# An antibody Fv against UPF0235 protein MAMMFC1_03718

The target, UPF0235 protein MAMMFC1_03718 from Bacillota: MNIQNLNIKEFADGIAFKVKVQPRASKNCVAGIVEDSLKISLTSPPVDGEANIACIAYIAELFNVSKSQVRITTGEKSRTKIIKIETIDKNQFTAILSRYLA

The starting Fv, heavy and light variable domains: VH: EVQLVESGGGLVQPGGSLRLSCAASGFTSIVLGEHWVRQAPGKGLEWVASIYYDGGETYYADSVKGRFTISADTSKNTAYLQMNSLRAEDTAVYYCARLSYDEETNELSMYWGQGTLVTVSS VL: DIQMTQSPSSLSASVGDRVTITCRASQSSYINVAWYQQKPGKAPKLLIYSTSNLQSGVPSRFSGSRSGTDFTLTISSLQPEDFATYYCQQKNPSSRTFGEGTKVEIK

Here is the predicted structure of the unmutated complex.
Amino acid sequence: MNIQNLNIKEFADGIAFKVKVQPRASKNCVAGIVEDSLKISLTSPPVDGEANIACIAYIAELFNVSKSQVRITTGEKSRTKIIKIETIDKNQFTAILSRYLA
Amino acid sequence: EVQLVESGGGLVQPGGSLRLSCAASGFTSIVLGEHWVRQAPGKGLEWVASIYYDGGETYYADSVKGRFTISADTSKNTAYLQMNSLRAEDTAVYYCARLSYDEETNELSMYWGQGTLVTVSS
Amino acid sequence: DIQMTQSPSSLSASVGDRVTITCRASQSSYINVAWYQQKPGKAPKLLIYSTSNLQSGVPSRFSGSRSGTDFTLTISSLQPEDFATYYCQQKNPSSRTFGEGTKVEIK
């Protein structure tokens, strides 16, 4: 399993990556890697601010960071989003994510 | 070459205890976690326990919760499964599995041992 | 915990046959599902991860798919080396549940 399939960008202050969101799920879950994106499901409706709030909250929970450290940089109105997490590096990102992928 | 070797299996009476070891060698990659998976004779695979090194978090299957404890000693490159209050239904081959990460290739790899047999019988 | 109900428990097929194996998840949401092959006396081998991604070194005759809560492993043209037992697994840090397995025998 090669993590390079994810579209990951490293910054001095964090990491950014692509997410595909499946709304109206029975549970919030990590569904794996789909092409270059992390696939997640959310219980929220597929529209507007509720989906974005749920996405930020779930990503913050997954990576054990505060919601203020998670932001959607692109795709606020799309199921495909670019997420930035502050204060984690690629090795921390990979260590946490691997619990769900492997 | 990379190896995982389970040991500590054997015959034990119901209510007894046993400690399994999973000794690793030849790894140069980052170790992310260890898992125990068991297989009763003629039966399917059953996940037992996991430990993740990035926070020391442990997780257990409901069937073993409260009786089994997974741990690791990174200085000895070894994971353990302490099994207490053993029952006949715990009879199985126990596999350890290690998740590793190669920073250079960005590859996540799961390595498996050959298994060690635990028999719980009177 | 998510339950994975795997069917059939066993099957027999001829070399060249198309074989399908199904796991049904107890939840209707997307979950991370993998498929493993296990040969007698050996540890499991990963075939498919994240529902449909082929693991490196696995022959392209293996494929994975999903429809709703049903996850399917397909072998498009069964080969003699495909005699094995196959397992699905859902992956979550707190619960990593396997299906019951499907034994594939070649006639």

The starting site joined the target's N-terminus (M1–Q4), its C-terminal helical region (K90–A102) and a strand surface around A31. Binder residues are always marked heavy or light, numbered sequentially along each chain; all others belong to the target.

Nothing was measured in a lab: every structure and outcome here was computed. Each variant was built on, and compared with, the best design so far, called the template.

## The helix and its neighboring strands

With heavy L32Y, D54E and N106L plus light Y30D, the modelled interface deteriorated sharply. Originally, heavy L32 and D54 rested on target A95, heavy N106 hydrogen-bonded to I3 and K90, and light Y30 lay against Q22 and K39. The variant gave no reliable pose to explain the loss.

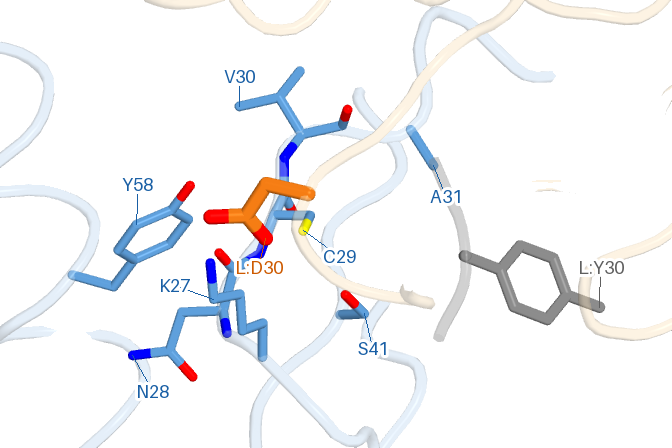
Light Y30D laid onto the template's pose near target C29, A31 and S41, with the old side chain gray, the new one orange and the target blue. Dashes in these pictures mark polar contacts in a single prediction; the description keeps to bonds found in a majority of the models.

Heavy Y59W with light Y30F was predicted to bind worse. Heavy W59 found no lasting contact, while light F30, lacking tyrosine's hydroxyl, left target Q22 and K39 and only grazed C29. Light S50 also lost G32 and I33, suggesting a looser hold on the strand.

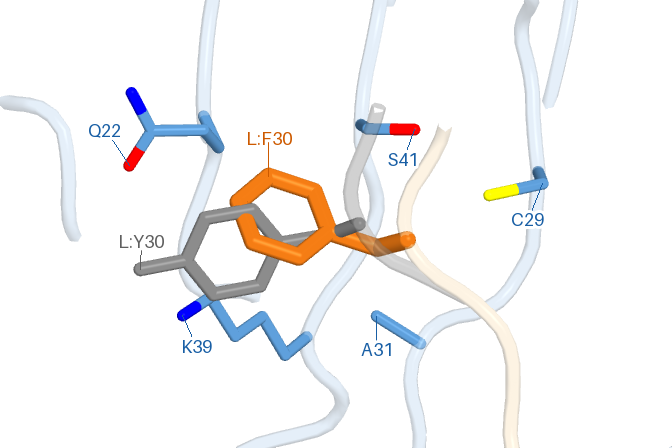
Light Y30F near target Q22, C29 and K39.

Predicted affinity was far lower with heavy E57Q plus light Y49I and K91W, and no trustworthy pose emerged. Neutral glutamine could not reproduce heavy E57's salt bridge to target R99. The light substitutions reshaped side chains that had touched M1 and A102, so they may also have contributed.

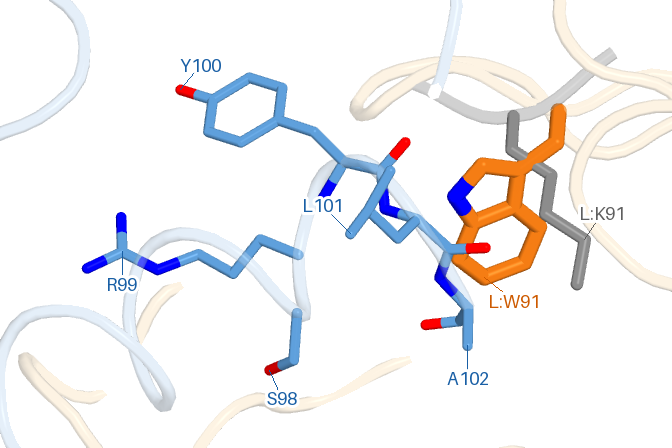
Light K91W beside target Y100, L101 and A102.

Heavy E103S with light K91V improved the modelled interface and became the template. Heavy S103 gave up glutamate's hydrogen bond to target N91. Light V91, however, packed against Y100, L101 and A102, where lysine had reached only A102. A compact, nonpolar side chain plausibly suited this hydrophobic helix end.

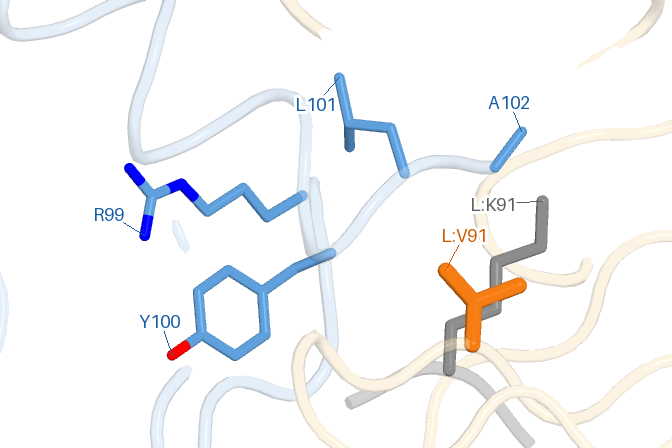
Light K91V beside target Y100, L101 and A102.

The predicted effect of heavy Y52N with light N32D was strongly negative, leaving no dependable pose. Heavy Y52 had covered target R99, and light N32 had hydrogen-bonded to Y100's backbone. Removing the ring, or placing a negative charge near backbone carbonyls, could have been responsible.

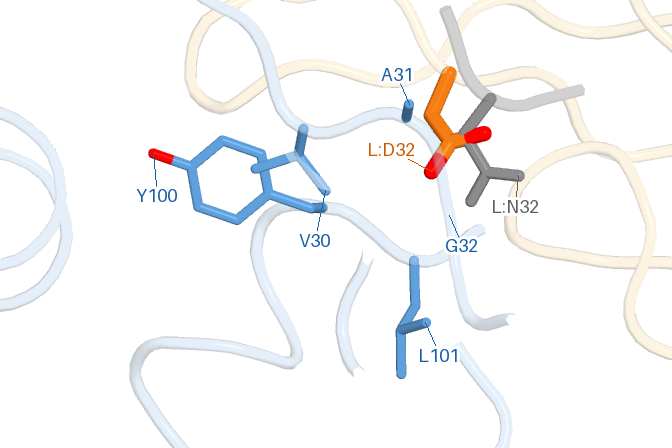
Light N32D near target A31, G32 and Y100.

Heavy Y52F and S103L with light S50G and N92T lowered predicted affinity. Heavy F52 stayed on target R99, heavy L103 gained packing on K90 and N91, and light T92 remained marginal. Light G50 lost serine's hydrogen bond to I33, while heavy T105 and N106 lost backbone bonds to N2 and I3, perhaps outweighing the new packing.

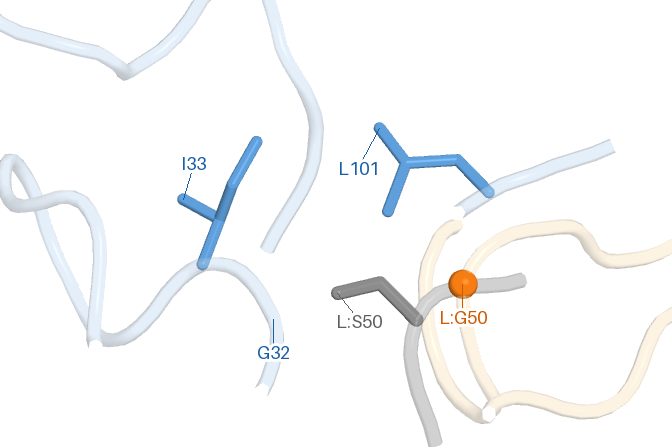
Light S50G beside target G32, I33 and L101.

## Where the target's two ends meet

Heavy Y52F with light Y49M was predicted to stabilize the complex, and both were carried forward. Heavy F52 still covered target R99, so the hydroxyl appeared dispensable. Light M49 traded contacts with M1, N2 and L101 for A102, while heavy L99 regained A102 and heavy N106 paired with Q4's backbone. The gain may have come from this resettling.

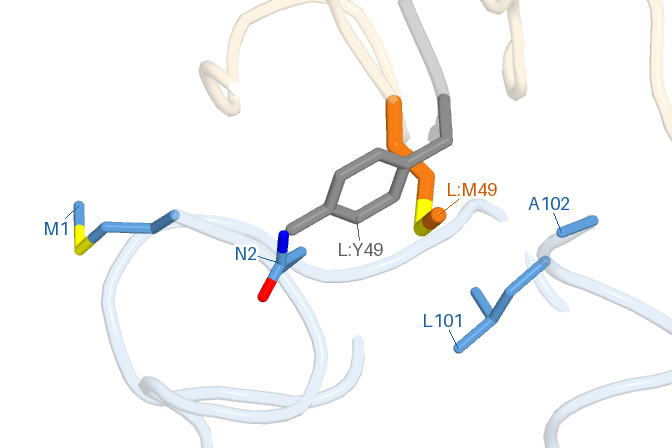
Light Y49M among target M1, N2, L101 and A102.

For heavy H35N with light S50L, the modelled interface deteriorated. Light L50 packed on target I33 and L101, which serine had only brushed. But the shorter heavy N35 lost histidine's hydrogen bond to A102's backbone, and light N32 lost its bond to Y100. Added hydrophobic contact apparently did not compensate.

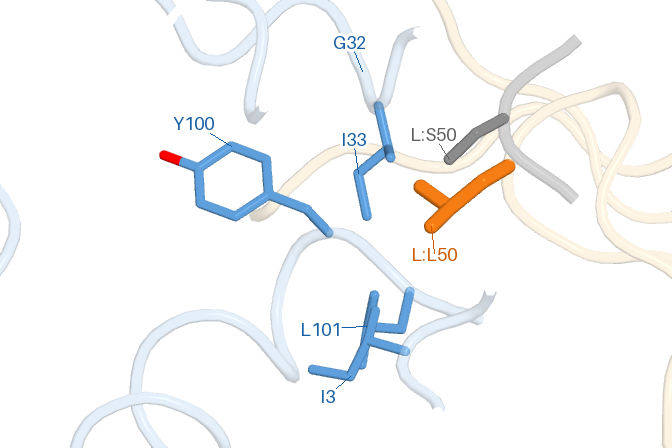
Light S50L beside target I33 and L101.

A variant carrying heavy L32F, L99F and Y101I with light N92D was predicted to bind far worse. Both phenylalanines added contact with target S98, heavy I101 kept T94, and light D92 hardly met R99. Heavy S103 and N106 lost backbone bonds to K90 and Q4, hinting that CDR-H3 sat less well.

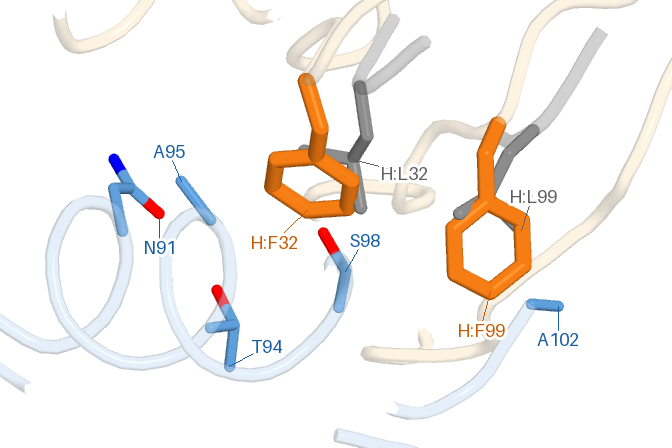
Heavy L32F and L99F along target T94, A95, S98 and A102.

Heavy E107T with light I31N and Q55N left predicted affinity about the same, and the template stood. Light N31 gained packing on target A31 and a hydrogen bond to S41. Heavy 107 and light 55 only skimmed the N-terminus before and after, which may explain the indifference.

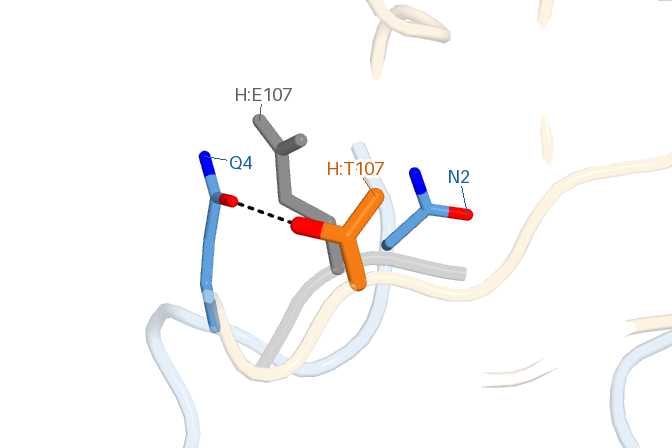
Heavy E107T near target N2 and Q4.

Heavy L32K, Y101I and E107D with light N32V were predicted to destabilize the complex greatly. Heavy K32 added hydrogen bonds to target N91 and T94, heavy I101 kept T94, and heavy D107 stayed peripheral. Light V32, unable to hydrogen-bond through its side chain, exchanged Y100 for packing on A31. The pose shifted, and CDR-H3 again lost its backbone bonds to K90 and Q4.

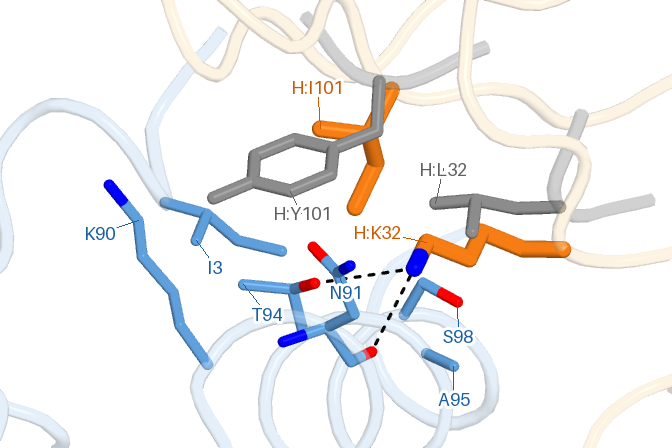
Heavy L32K and Y101I near target N91, T94 and A95.

## The strand edge and the CDR-H3 contacts

The predicted effect of light S29I, I31N and Q55N was positive, making this the template. Light N31 formed a backbone-to-backbone hydrogen bond with target A31, which isoleucine had scarcely reached, and light Y30 settled onto A31 and S41. Light I29 lost serine's bond to S26, and light N55 remained marginal. Since light I31N and Q55N had brought no gain alongside heavy E107T, the benefit depended on context, perhaps on how CDR-L1 lay.

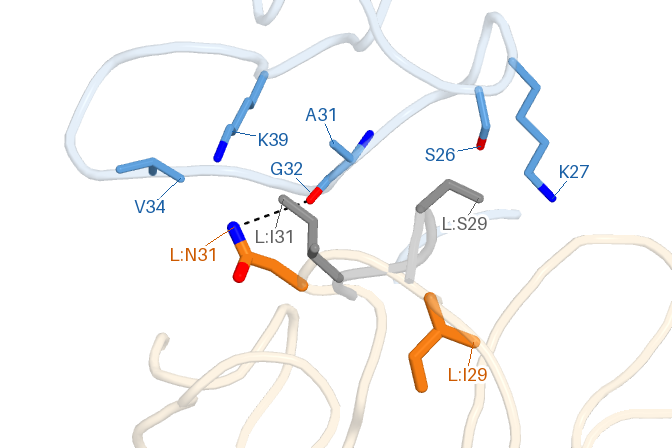
Light I31N and S29I near target S26, K27 and A31.

Predicted affinity fell steeply with heavy Y101Q, E107T and L108H plus light M49Y. Heavy Q101 replaced ring packing on target T94 with hydrogen bonds to N91 and T94, and heavy T107 stayed peripheral. Heavy H108 and light Y49 both reached M1, but heavy I30, H35 and D54 lost their helix contacts. Polar groups may have been poorly suited to the partly hydrophobic patch around I3 and T94.

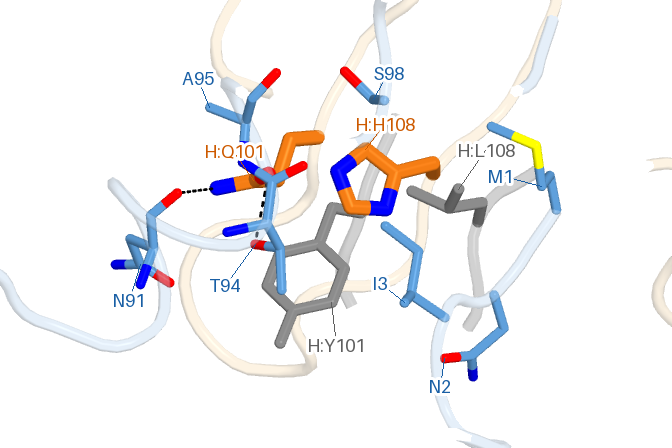
Heavy L108H and Y101Q near target M1, I3, N91 and T94.

Light L54W, V91I and R96L made the modelled interface much poorer, with no credible pose. Light L54 had been peripheral, whereas light V91 had fitted against the helix end and light R96 had hydrogen-bonded to the backbone of target R99 and A102. Leucine could not supply those bonds, a plausible but unisolated cause.

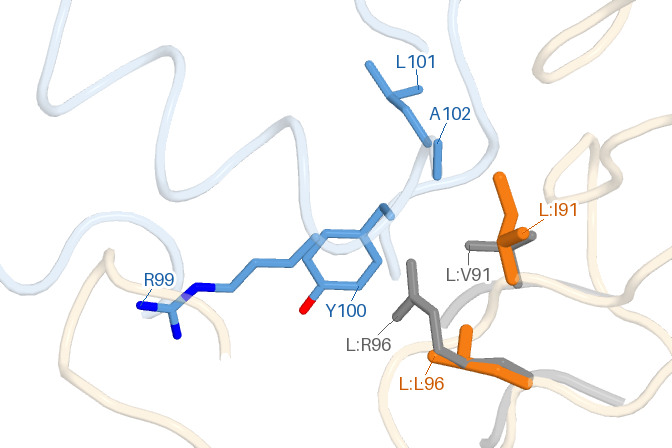
Light V91I and R96L laid onto the template's pose, beside target R99 through A102.

Heavy E57D, Y101K and L108F with light V91A were predicted to bind much worse. Heavy D57 preserved the salt bridge to target R99, heavy K101 hydrogen-bonded to N91 and T94, and heavy F108 extended its packing to N2 and L101. Light A91, however, fell almost out of reach of Y100 through A102. That shrinkage, or the missing ring at heavy 101, may have been costly.

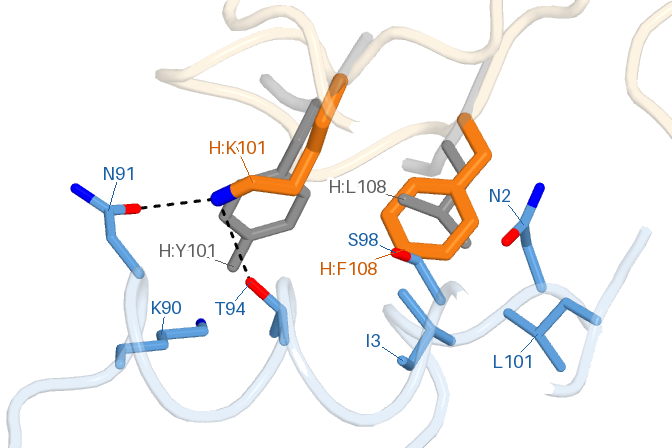
Heavy L108F and Y101K near target I3, N91, T94 and L101.

With heavy Y59T and Y101F plus light Y30Q and M49Y, predicted affinity was higher, and the variant became the template. Heavy F101 extended from target T94 onto I3 and K90, while heavy T105 and N106 regained backbone bonds to N2 and I3. Light Q30 kept C29 and A31, light Y49 returned to M1, and heavy 59 still made no lasting contact. The nonpolar ring plausibly helped seat CDR-H3, though its share was not isolated.

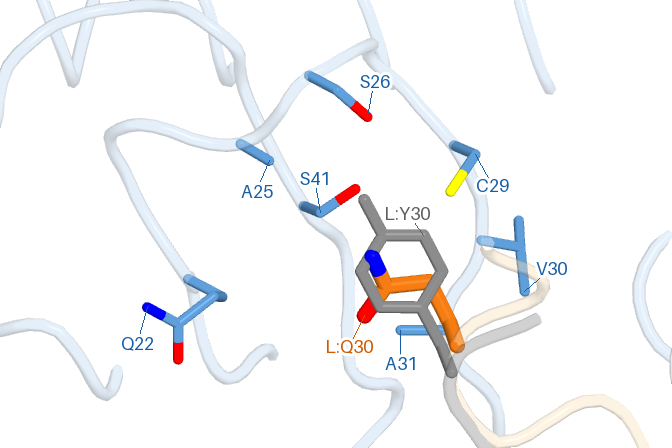
Light Y30Q beside target C29, A31 and S41.

Heavy D54S with light N55T was predicted to destabilize the complex. The smaller heavy S54 largely withdrew from target A95 and R99, while light T55 packed on M1 instead of hydrogen-bonding to its backbone. Heavy T105 and E107 also lost N-terminal hydrogen bonds, so both regions may have loosened.

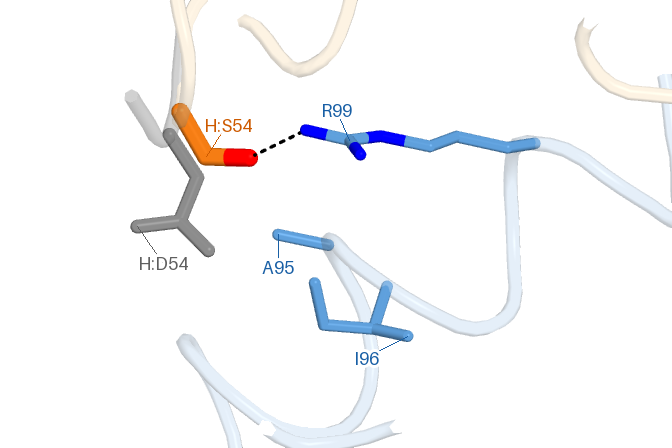
Heavy D54S beside target A95 and R99.

Heavy L32F with heavy F101W had an essentially neutral predicted effect and was not kept. Heavy F32 added target S98, and heavy W101 retained phenylalanine's contacts while hydrogen-bonding to N91. Light N31 and S56 lost bonds to A31 and M1, possibly offsetting these gains.

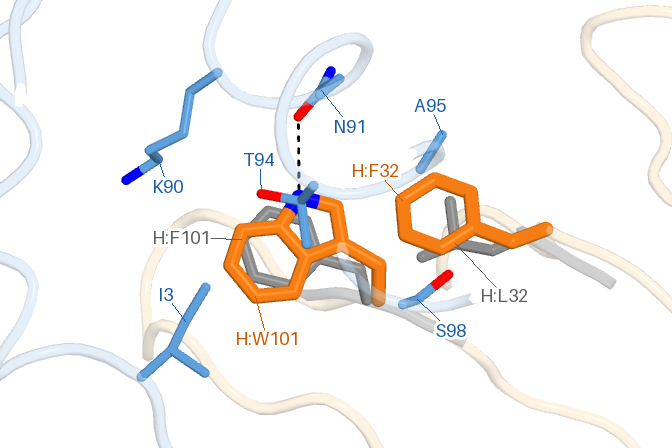
Heavy F101W and L32F along target I3, N91, T94 and S98.

## The whole interface

The best design carried heavy Y52F, Y59T, Y101F and E103S with light S29I, Y30Q, I31N, Q55N and K91V. It had a confidently modelled interface and was predicted to bind far better than the start.

Its sequence: VH: EVQLVESGGGLVQPGGSLRLSCAASGFTSIVLGEHWVRQAPGKGLEWVASIFYDGGETTYADSVKGRFTISADTSKNTAYLQMNSLRAEDTAVYYCARLSFDSETNELSMYWGQGTLVTVSS VL: DIQMTQSPSSLSASVGDRVTITCRASQSIQNNVAWYQQKPGKAPKLLIYSTSNLNSGVPSRFSGSRSGTDFTLTISSLQPEDFATYYCQQVNPSSRTFGEGTKVEIK

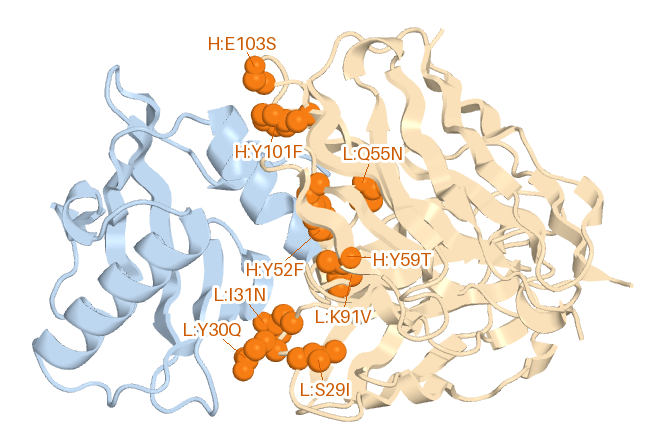
The final complex, with the target pale blue, the binder pale orange and side chains differing from the start as orange spheres.

Substitutions always came in groups, so individual preferences remained inferences. Along the helix, the predictions favored an aromatic ring at heavy 101 against target I3, K90 and T94, and compact valine at light 91 against Y100 through A102. They favored surrounding R99 with a ring at heavy 52 and acids at heavy 54 and 57, with light R96 bonding to the backbone.

Elsewhere, they favored hydrogen bonds to the target's backbone: heavy 105–108 and light N55 along the N-terminus, and small polar residues at light 31, 32 and 50 along V30–I33. Heavy L108 and light Y49 supplied hydrophobic cover for M1.

The predictions argued against non-aromatic residues at heavy 52 or 101, moving away from valine at light 91, and replacing light N32, S50 or R96. Extra bulk often added contacts without raising predicted affinity, especially when existing backbone hydrogen bonds were lost.